Engineer: The target is a NUDIX hydrolase from Meiothermus: MGYFEALRACWGPGPLLMVGAGVLLLDQENRVLLQQRTDSQDWATPGGACELGESLEQTARRELWEETGLEVGELRLFTLLSGPEYYYRYPNGHEVYYVSALFLGRYQGEPLRPQRSETQALAFFSLDTLPPLQGPVNRQALALLYQAWRRGAL

The starting minibinder is: SDEEDKEKYIFFYVKSVADELERAKKKGIKLIKPEKKQYMRVAKNAIKNTKSPETKKLARKMIKIVKEN

Predicted complex (target, then binder):
């Protein structure tokens, strides 16, 4: 049982700070890897909650591997999101305020596979035709990524 | 252009949140205080920052749904 799961079990469904990290993984065409979530049917970056003793980069790498089987080279901190606008109530009623680091990484063509029951599908999307996104962290992270792409900063 | 890209992304964001709110309405879900505050903030910020009548219309619909919840 992971740290956040154990904390939730003791705390109940009410609001918790969820410190986590995820990866904005881009292919050579600057399409971003997203996973479709079984609970909401909306799409999210690979990512999840920190475990005790992890750096945010370690969290991002671990979650990417657990959800997709990928190990990637360099990751660069892209943005850190926090504040009241990052409140989310999951379909099961659990409440969080996200504190989330998003890392930028590059996909080199390795095989992908969903490795967790919460993931229905994995796919790369063009940044100008994104699918419905799960929650405010994914919405803002992808908005910032789109803007960076349009500025030629990727 | 930068202005067109900005309006496209404001619309994308507002549409995504409005659809989420509409799904909650269809399921009869009672919104709690943090959700109401968040939806109202998104809608009011959109009305302030967009030139698009379509985006403003979505944002006003969101406000109505929150107030009627």
């Amino acid at each position: 049982m992971g740290y956040f799961e154990a904390l939730r079990a003791c705390w109940g469904p009410g609001p918790l700070l969820m410190v986590g990290a995820g990866v904005l993984l881009l292919d050579q065409e600057n399409r971003v890897l997203l996973q479709q979530r079984t609970d909401s049917q909306d799409w999210a970056t690979p990512g999840g909650a920190c475990e005790l003793g992890e750096s945010l980069e370690q969290t991002a790498r671990r979650e990417l591997w657990e959800e997709t089987g990928l190990e990637v080279g360099e990751l660069r901190l892209f943005t850190l999101l926090s504040g009241p606008e990052y409140y989310y109530r999951y379909p099961n009623g659990h409440e969080v305020y996200y504190v989330s680091a998003l890392f930028l990484g590059r996909y080199q063509g390795e095989p992908l596979r969903p490795q967790r029951s919460e993931t229905q599908a994995l796919a790369f999307f063009s940044l100008d035709t994104l699918p419905p996104l799960q929650g405010p962290v994914n919405r803002q992270a992808l908005a910032l990524l789109y803007q960076a792409w349009r500025r030629g900063a990727l | 252009s930068d202005e067109e890209d900005k309006e496209k992304y404001i619309f994308f964001y507002v549409k995504s949140v409005a659809d989420e709110l509409e799904r909650a309405k269809k399921k009869g879900i009672k919104l709690i205080k943090p959700e109401k505050k968040q939806y109202m903030r998104v809608a009011k910020n959109a009305i302030k920052n967009t030139k698009s009548p379509e985006t403003k219309k979505l944002a006003r619909k969101m406000i109505k749904i929150v107030k009627e919840n």

Analyst: Every structure and change in binding described here is computed, and none is measured.

Engineer: What happens with K to A at position 8, in the binder's first helix, and I to L at loop position 32?

Analyst: The pair is predicted to boost binding and becomes the current lead. K8 hydrogen-bonded to the backbone of target D128, whereas A8 rests against target R150. L32 keeps the contact with target R89. Binder F12 gains target L142 and A143, suggesting a snugger helix, though binder R41 loses its salt bridge to target E85. Neither substitution can be credited alone.

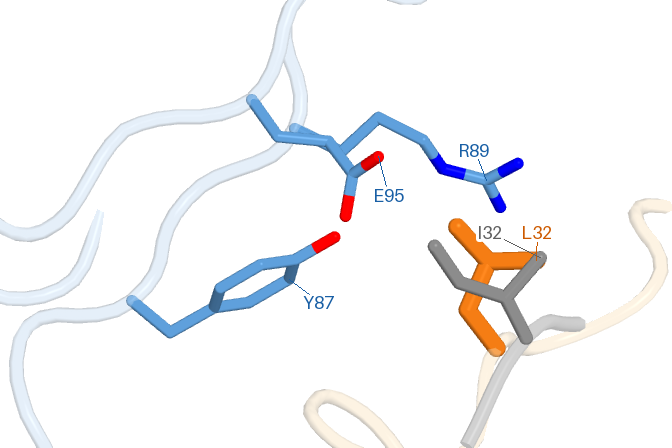
Binder I32L near target Y87, R89 and E95, with the old side chain gray, the new orange and target residues blue. These views use one predicted model apiece and draw its polar contacts as dashes; a bond that most other predictions lack is treated as absent in the text.

Engineer: How about D to E at position 5 with Y to F at position 13?

Analyst: That scores far below the current lead. In the first helix, D5 formed a salt bridge with target R150, and Y13 lay against target R139 and Q140. The variant has no reliable placement, so contacts cannot tell us whether the longer acid or the missing hydroxyl matters.

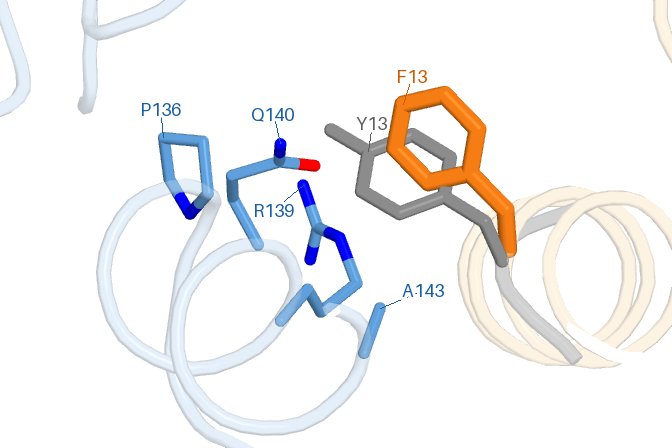
Binder Y13F overlaid on the earlier pose, near target R139 and Q140.

Engineer: And F to L at position 12 with Y to F at position 13?

Analyst: It comes out far behind in the prediction, without a dependable pose. F12 sat among target L130, L142 and A143, a hydrophobic patch that leucine may fill poorly. But Y13F appears in both setbacks and could also be responsible.

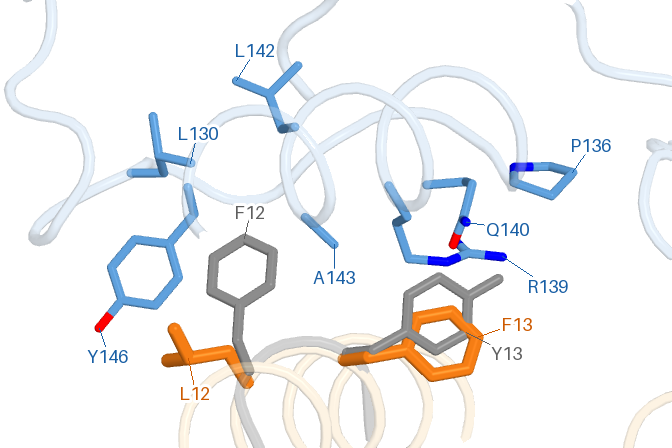
Binder F12L and Y13F overlaid on the earlier pose, near target L130, R139 and A143.

Engineer: What does F to D at position 12 do alone?

Analyst: It is predicted to diminish binding. Aspartate leaves the hydrophobic patch and only grazes target D128, presumably because a charge suits that surface badly. The binder shifts, gaining a salt bridge from its D2 to target R150 but losing the contacts of its Y9 and Y13 with target Q140.

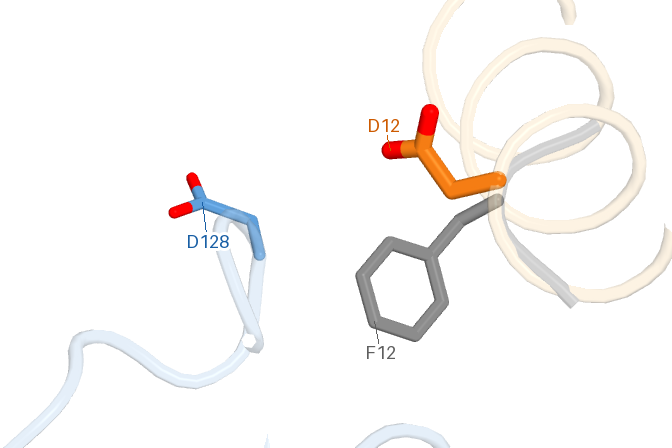
Binder F12D near target D128, with the old binder overlaid on the new pose.

Engineer: What about K to R at position 15 and E to P at position 20?

Analyst: This design scores above the current lead and replaces it. Both positions lie in the first helix, and 15 makes no lasting target contact either way. P20 trades glutamate's salt bridge with target R139 for packing against it. Binder S16 gains a backbone hydrogen bond to that arginine, while binder V17 loses its packing there. Proline often bends helices and may reseat this one, but its effect isn't isolated.

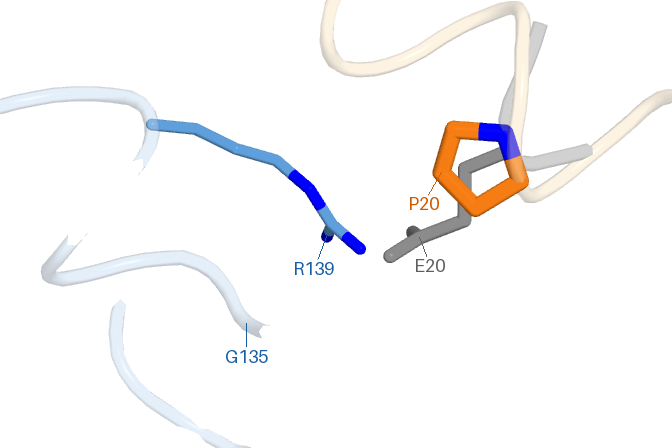
Binder E20P near target G135 and R139.

Engineer: And D to F at position 19, in the same helix?

Analyst: It comes out ahead in the prediction and is carried forward. D19 had no stable contact, while F19 lies against target P132. Aromatic rings pack well on proline, which probably outweighs losing binder S16's backbone hydrogen bond.

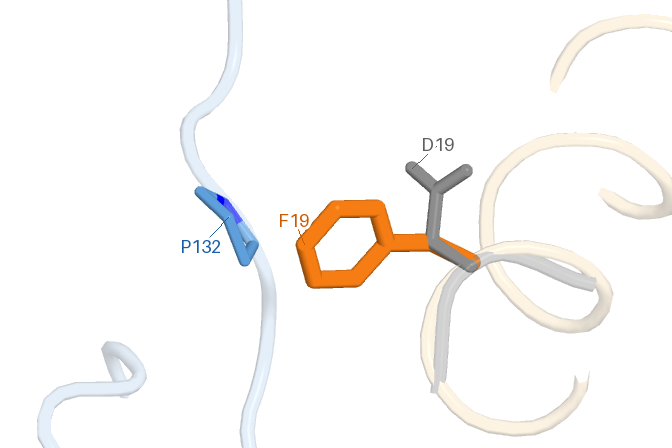
Binder D19F beside target P132.

Engineer: How does A to R at position 8 fare?

Analyst: It is predicted to diminish binding sharply, leaving the pose uncertain. A8 fitted against target Y146 and R150. Arginine may crowd that spot and repel R150, although the starting design accommodated a lysine reaching to target D128.

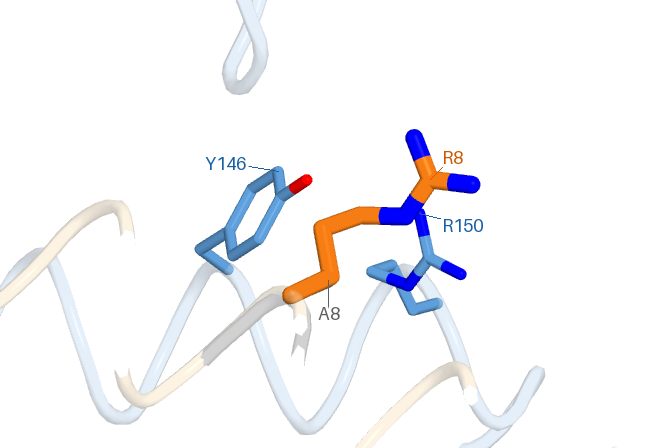
Binder A8R overlaid on the earlier pose, near target Y146 and R150.

Engineer: What about Y to I at position 9?

Analyst: It scores about level, so the current lead stays. This first-helix tyrosine hydrogen-bonded to target Q140 and touched A143, L144 and Q147. Isoleucine packs against target Y146 and Q147 instead, which apparently compensates.

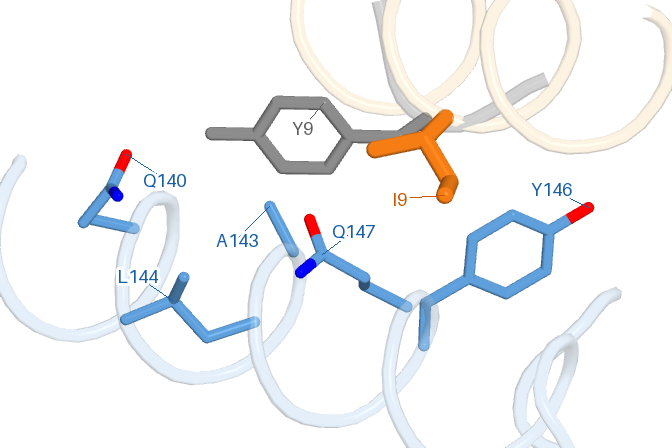
Binder Y9I near target Q140, Y146 and Q147.

Engineer: Suppose we combine A to R at position 8 with F to Y at position 12?

Analyst: The design falls far behind in the prediction, with no trustworthy pose. A8R did that alone, so we learn little about adding a hydroxyl at the hydrophobic patch.

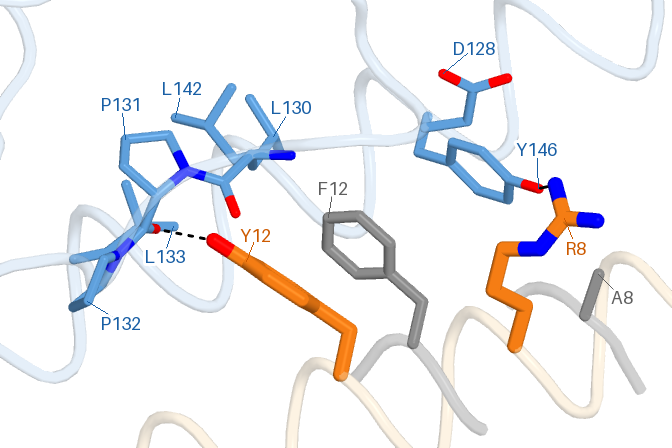
Binder A8R and F12Y near target D128, L130 and Y146.

Engineer: And Y to I at position 9 with F to L at position 12?

Analyst: Together they score far below the current lead. I9 packs as it did alone, but L12 keeps only target Y146, losing L130, L142 and A143. Since Y9I alone was neutral, the likely cause is leucine failing to fill the ring's space.

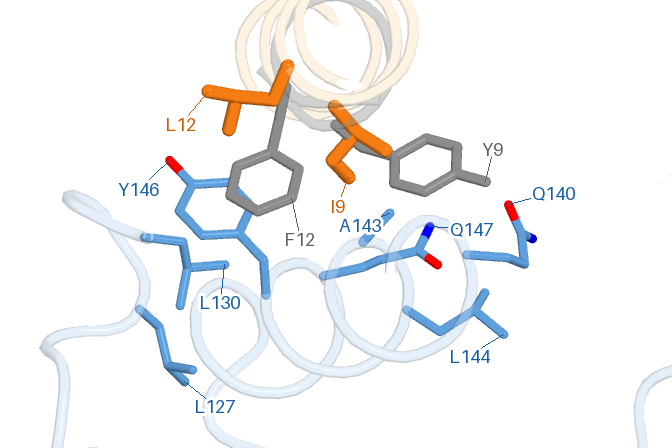
Binder Y9I and F12L near target L130, A143 and Y146.

Engineer: What about L to T at position 32 with Q to I at position 38?

Analyst: The pair is predicted to diminish binding greatly. T32 stays against target R89 and adds a hydrogen bond to Y87. In the binder's second helix, Q38 hydrogen-bonded to the backbone of target E85 and Y87. Isoleucine's side chain cannot do that and merely touches E85, making it the likelier cause.

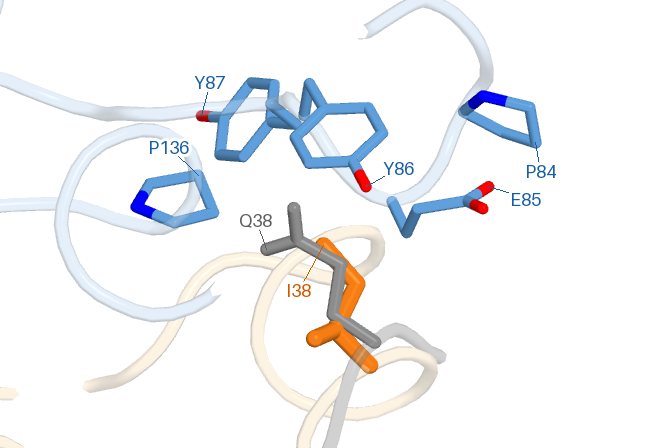
Binder Q38I near target E85, Y86 and Y87.

Engineer: How about Y to D at position 13 and V to I at position 42?

Analyst: That comes out well behind in the prediction. Y13 covered target R139, Q140 and A143, whereas D13 holds no contact, and binder P20 also loses R139. Position 42, in the second helix, has no steady target contact either way, so I suspect the missing ring.

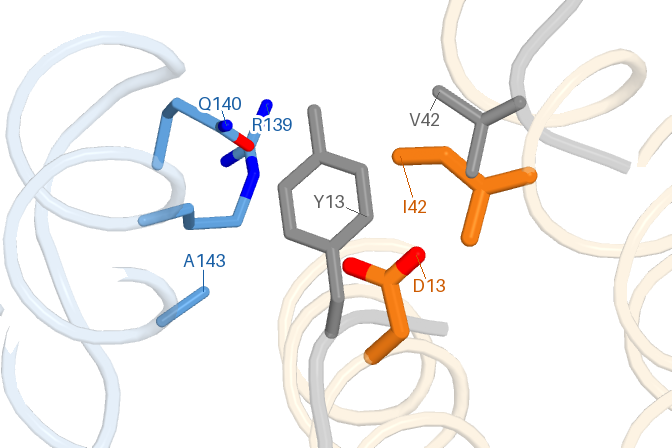
Binder Y13D and V42I, with target R139, Q140 and A143.

Engineer: And Y to L at position 9 with F to V at position 12?

Analyst: It scores far lower, and no convincing pose emerges. Both rings that lay along the target helix around A143 are gone. Valine probably underfills the hydrophobic patch, though Y9L may contribute.

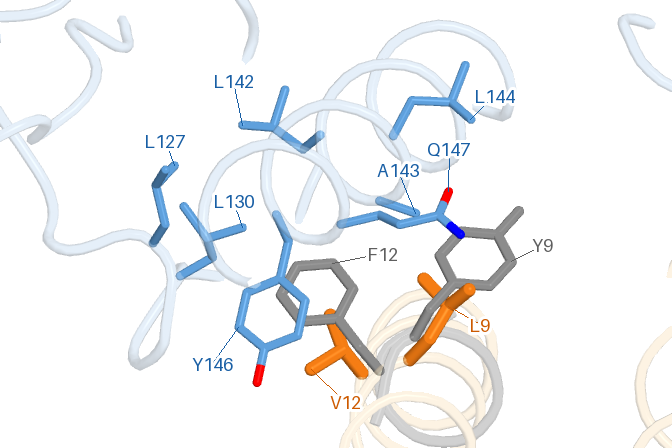
Binder Y9L and F12V near target L130, A143 and Q147.

Engineer: What does L to T at position 32 do alone?

Analyst: Predicted binding is essentially unchanged, and the current lead keeps leucine. Threonine preserves the packing on target R89, and its new hydrogen bond to target Y87 brings no evident gain. That points to Q38I as the trouble in the earlier pair.

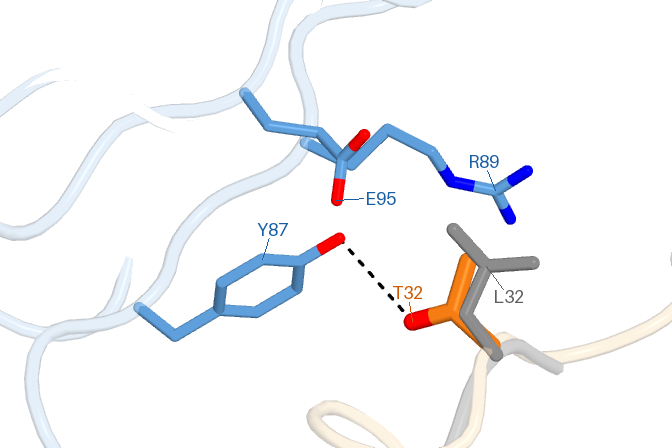
Binder L32T near target Y87, R89 and E95.

Engineer: What about V to H at position 17 and R to D at position 41?

Analyst: The design comes out roughly even in the prediction and isn't kept. H17 packs against target R139, which valine only brushed. In the second helix, D41 gives up arginine's salt bridge with target E85. Either both changes matter little or they cancel.

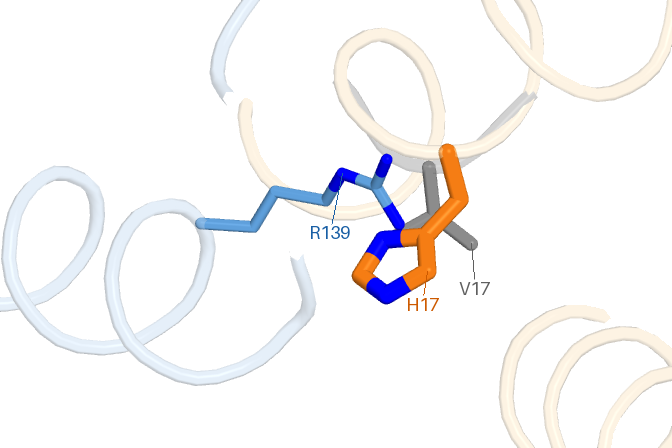
Binder V17H beside target R139.

Engineer: And D to A at position 5 with E to A at position 35?

Analyst: They are predicted to diminish binding severely, and the pose becomes unreliable. D5 paired with target R150, while E35, in the second helix, paired with target R89 and packed on Y87. Alanine cannot form those salt bridges, but which loss matters more is unresolved.

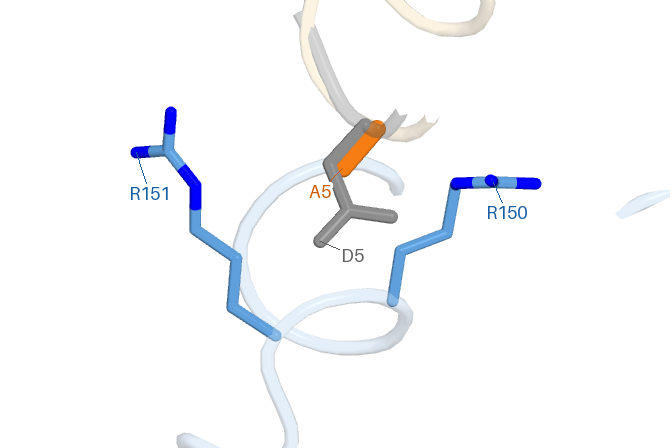
Binder D5A overlaid on the earlier pose, near target R150 and R151.

Engineer: Which design is best overall?

Analyst: The current lead, carrying K8A, K15R, D19F, E20P and I32L, scores far above the start and has a confidently predicted interface: SDEEDKEAYIFFYVRSVAFPLERAKKKGIKLLKPEKKQYMRVAKNAIKNTKSPETKKLARKMIKIVKEN

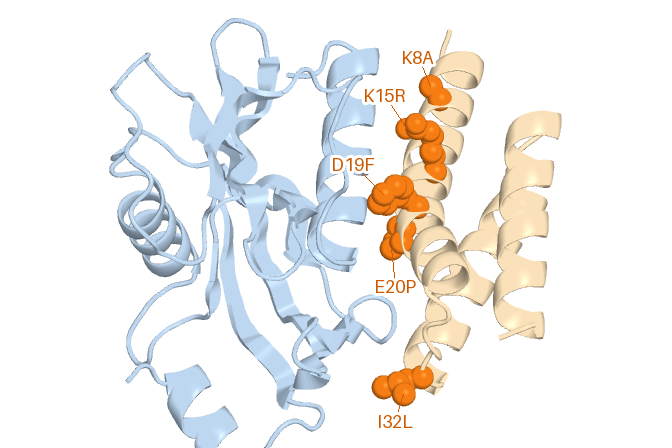
The final complex, with the target pale blue, the binder pale orange and changed side chains as orange spheres.

Engineer: What does this target want from a binder?

Analyst: The predictions favor aromatic packing from the first helix: F12 in the target's L130, L142, A143 and Y146 patch, F19 on target P132, and probably Y13 across target R139 and Q140. They also favor a small residue at binder position 8, and proline fits at 20. Around that core, they support keeping binder Q38 for hydrogen bonds to the target backbone and, less certainly for each, binder D5 and E35 opposite target R150 and R89.

Binder position 9 tolerates isoleucine, and 32 tolerates threonine. The predictions argue against arginine at 8, smaller or charged residues at 12, aspartate at 13, isoleucine at 38, and removing the acids at 5 and 35 together.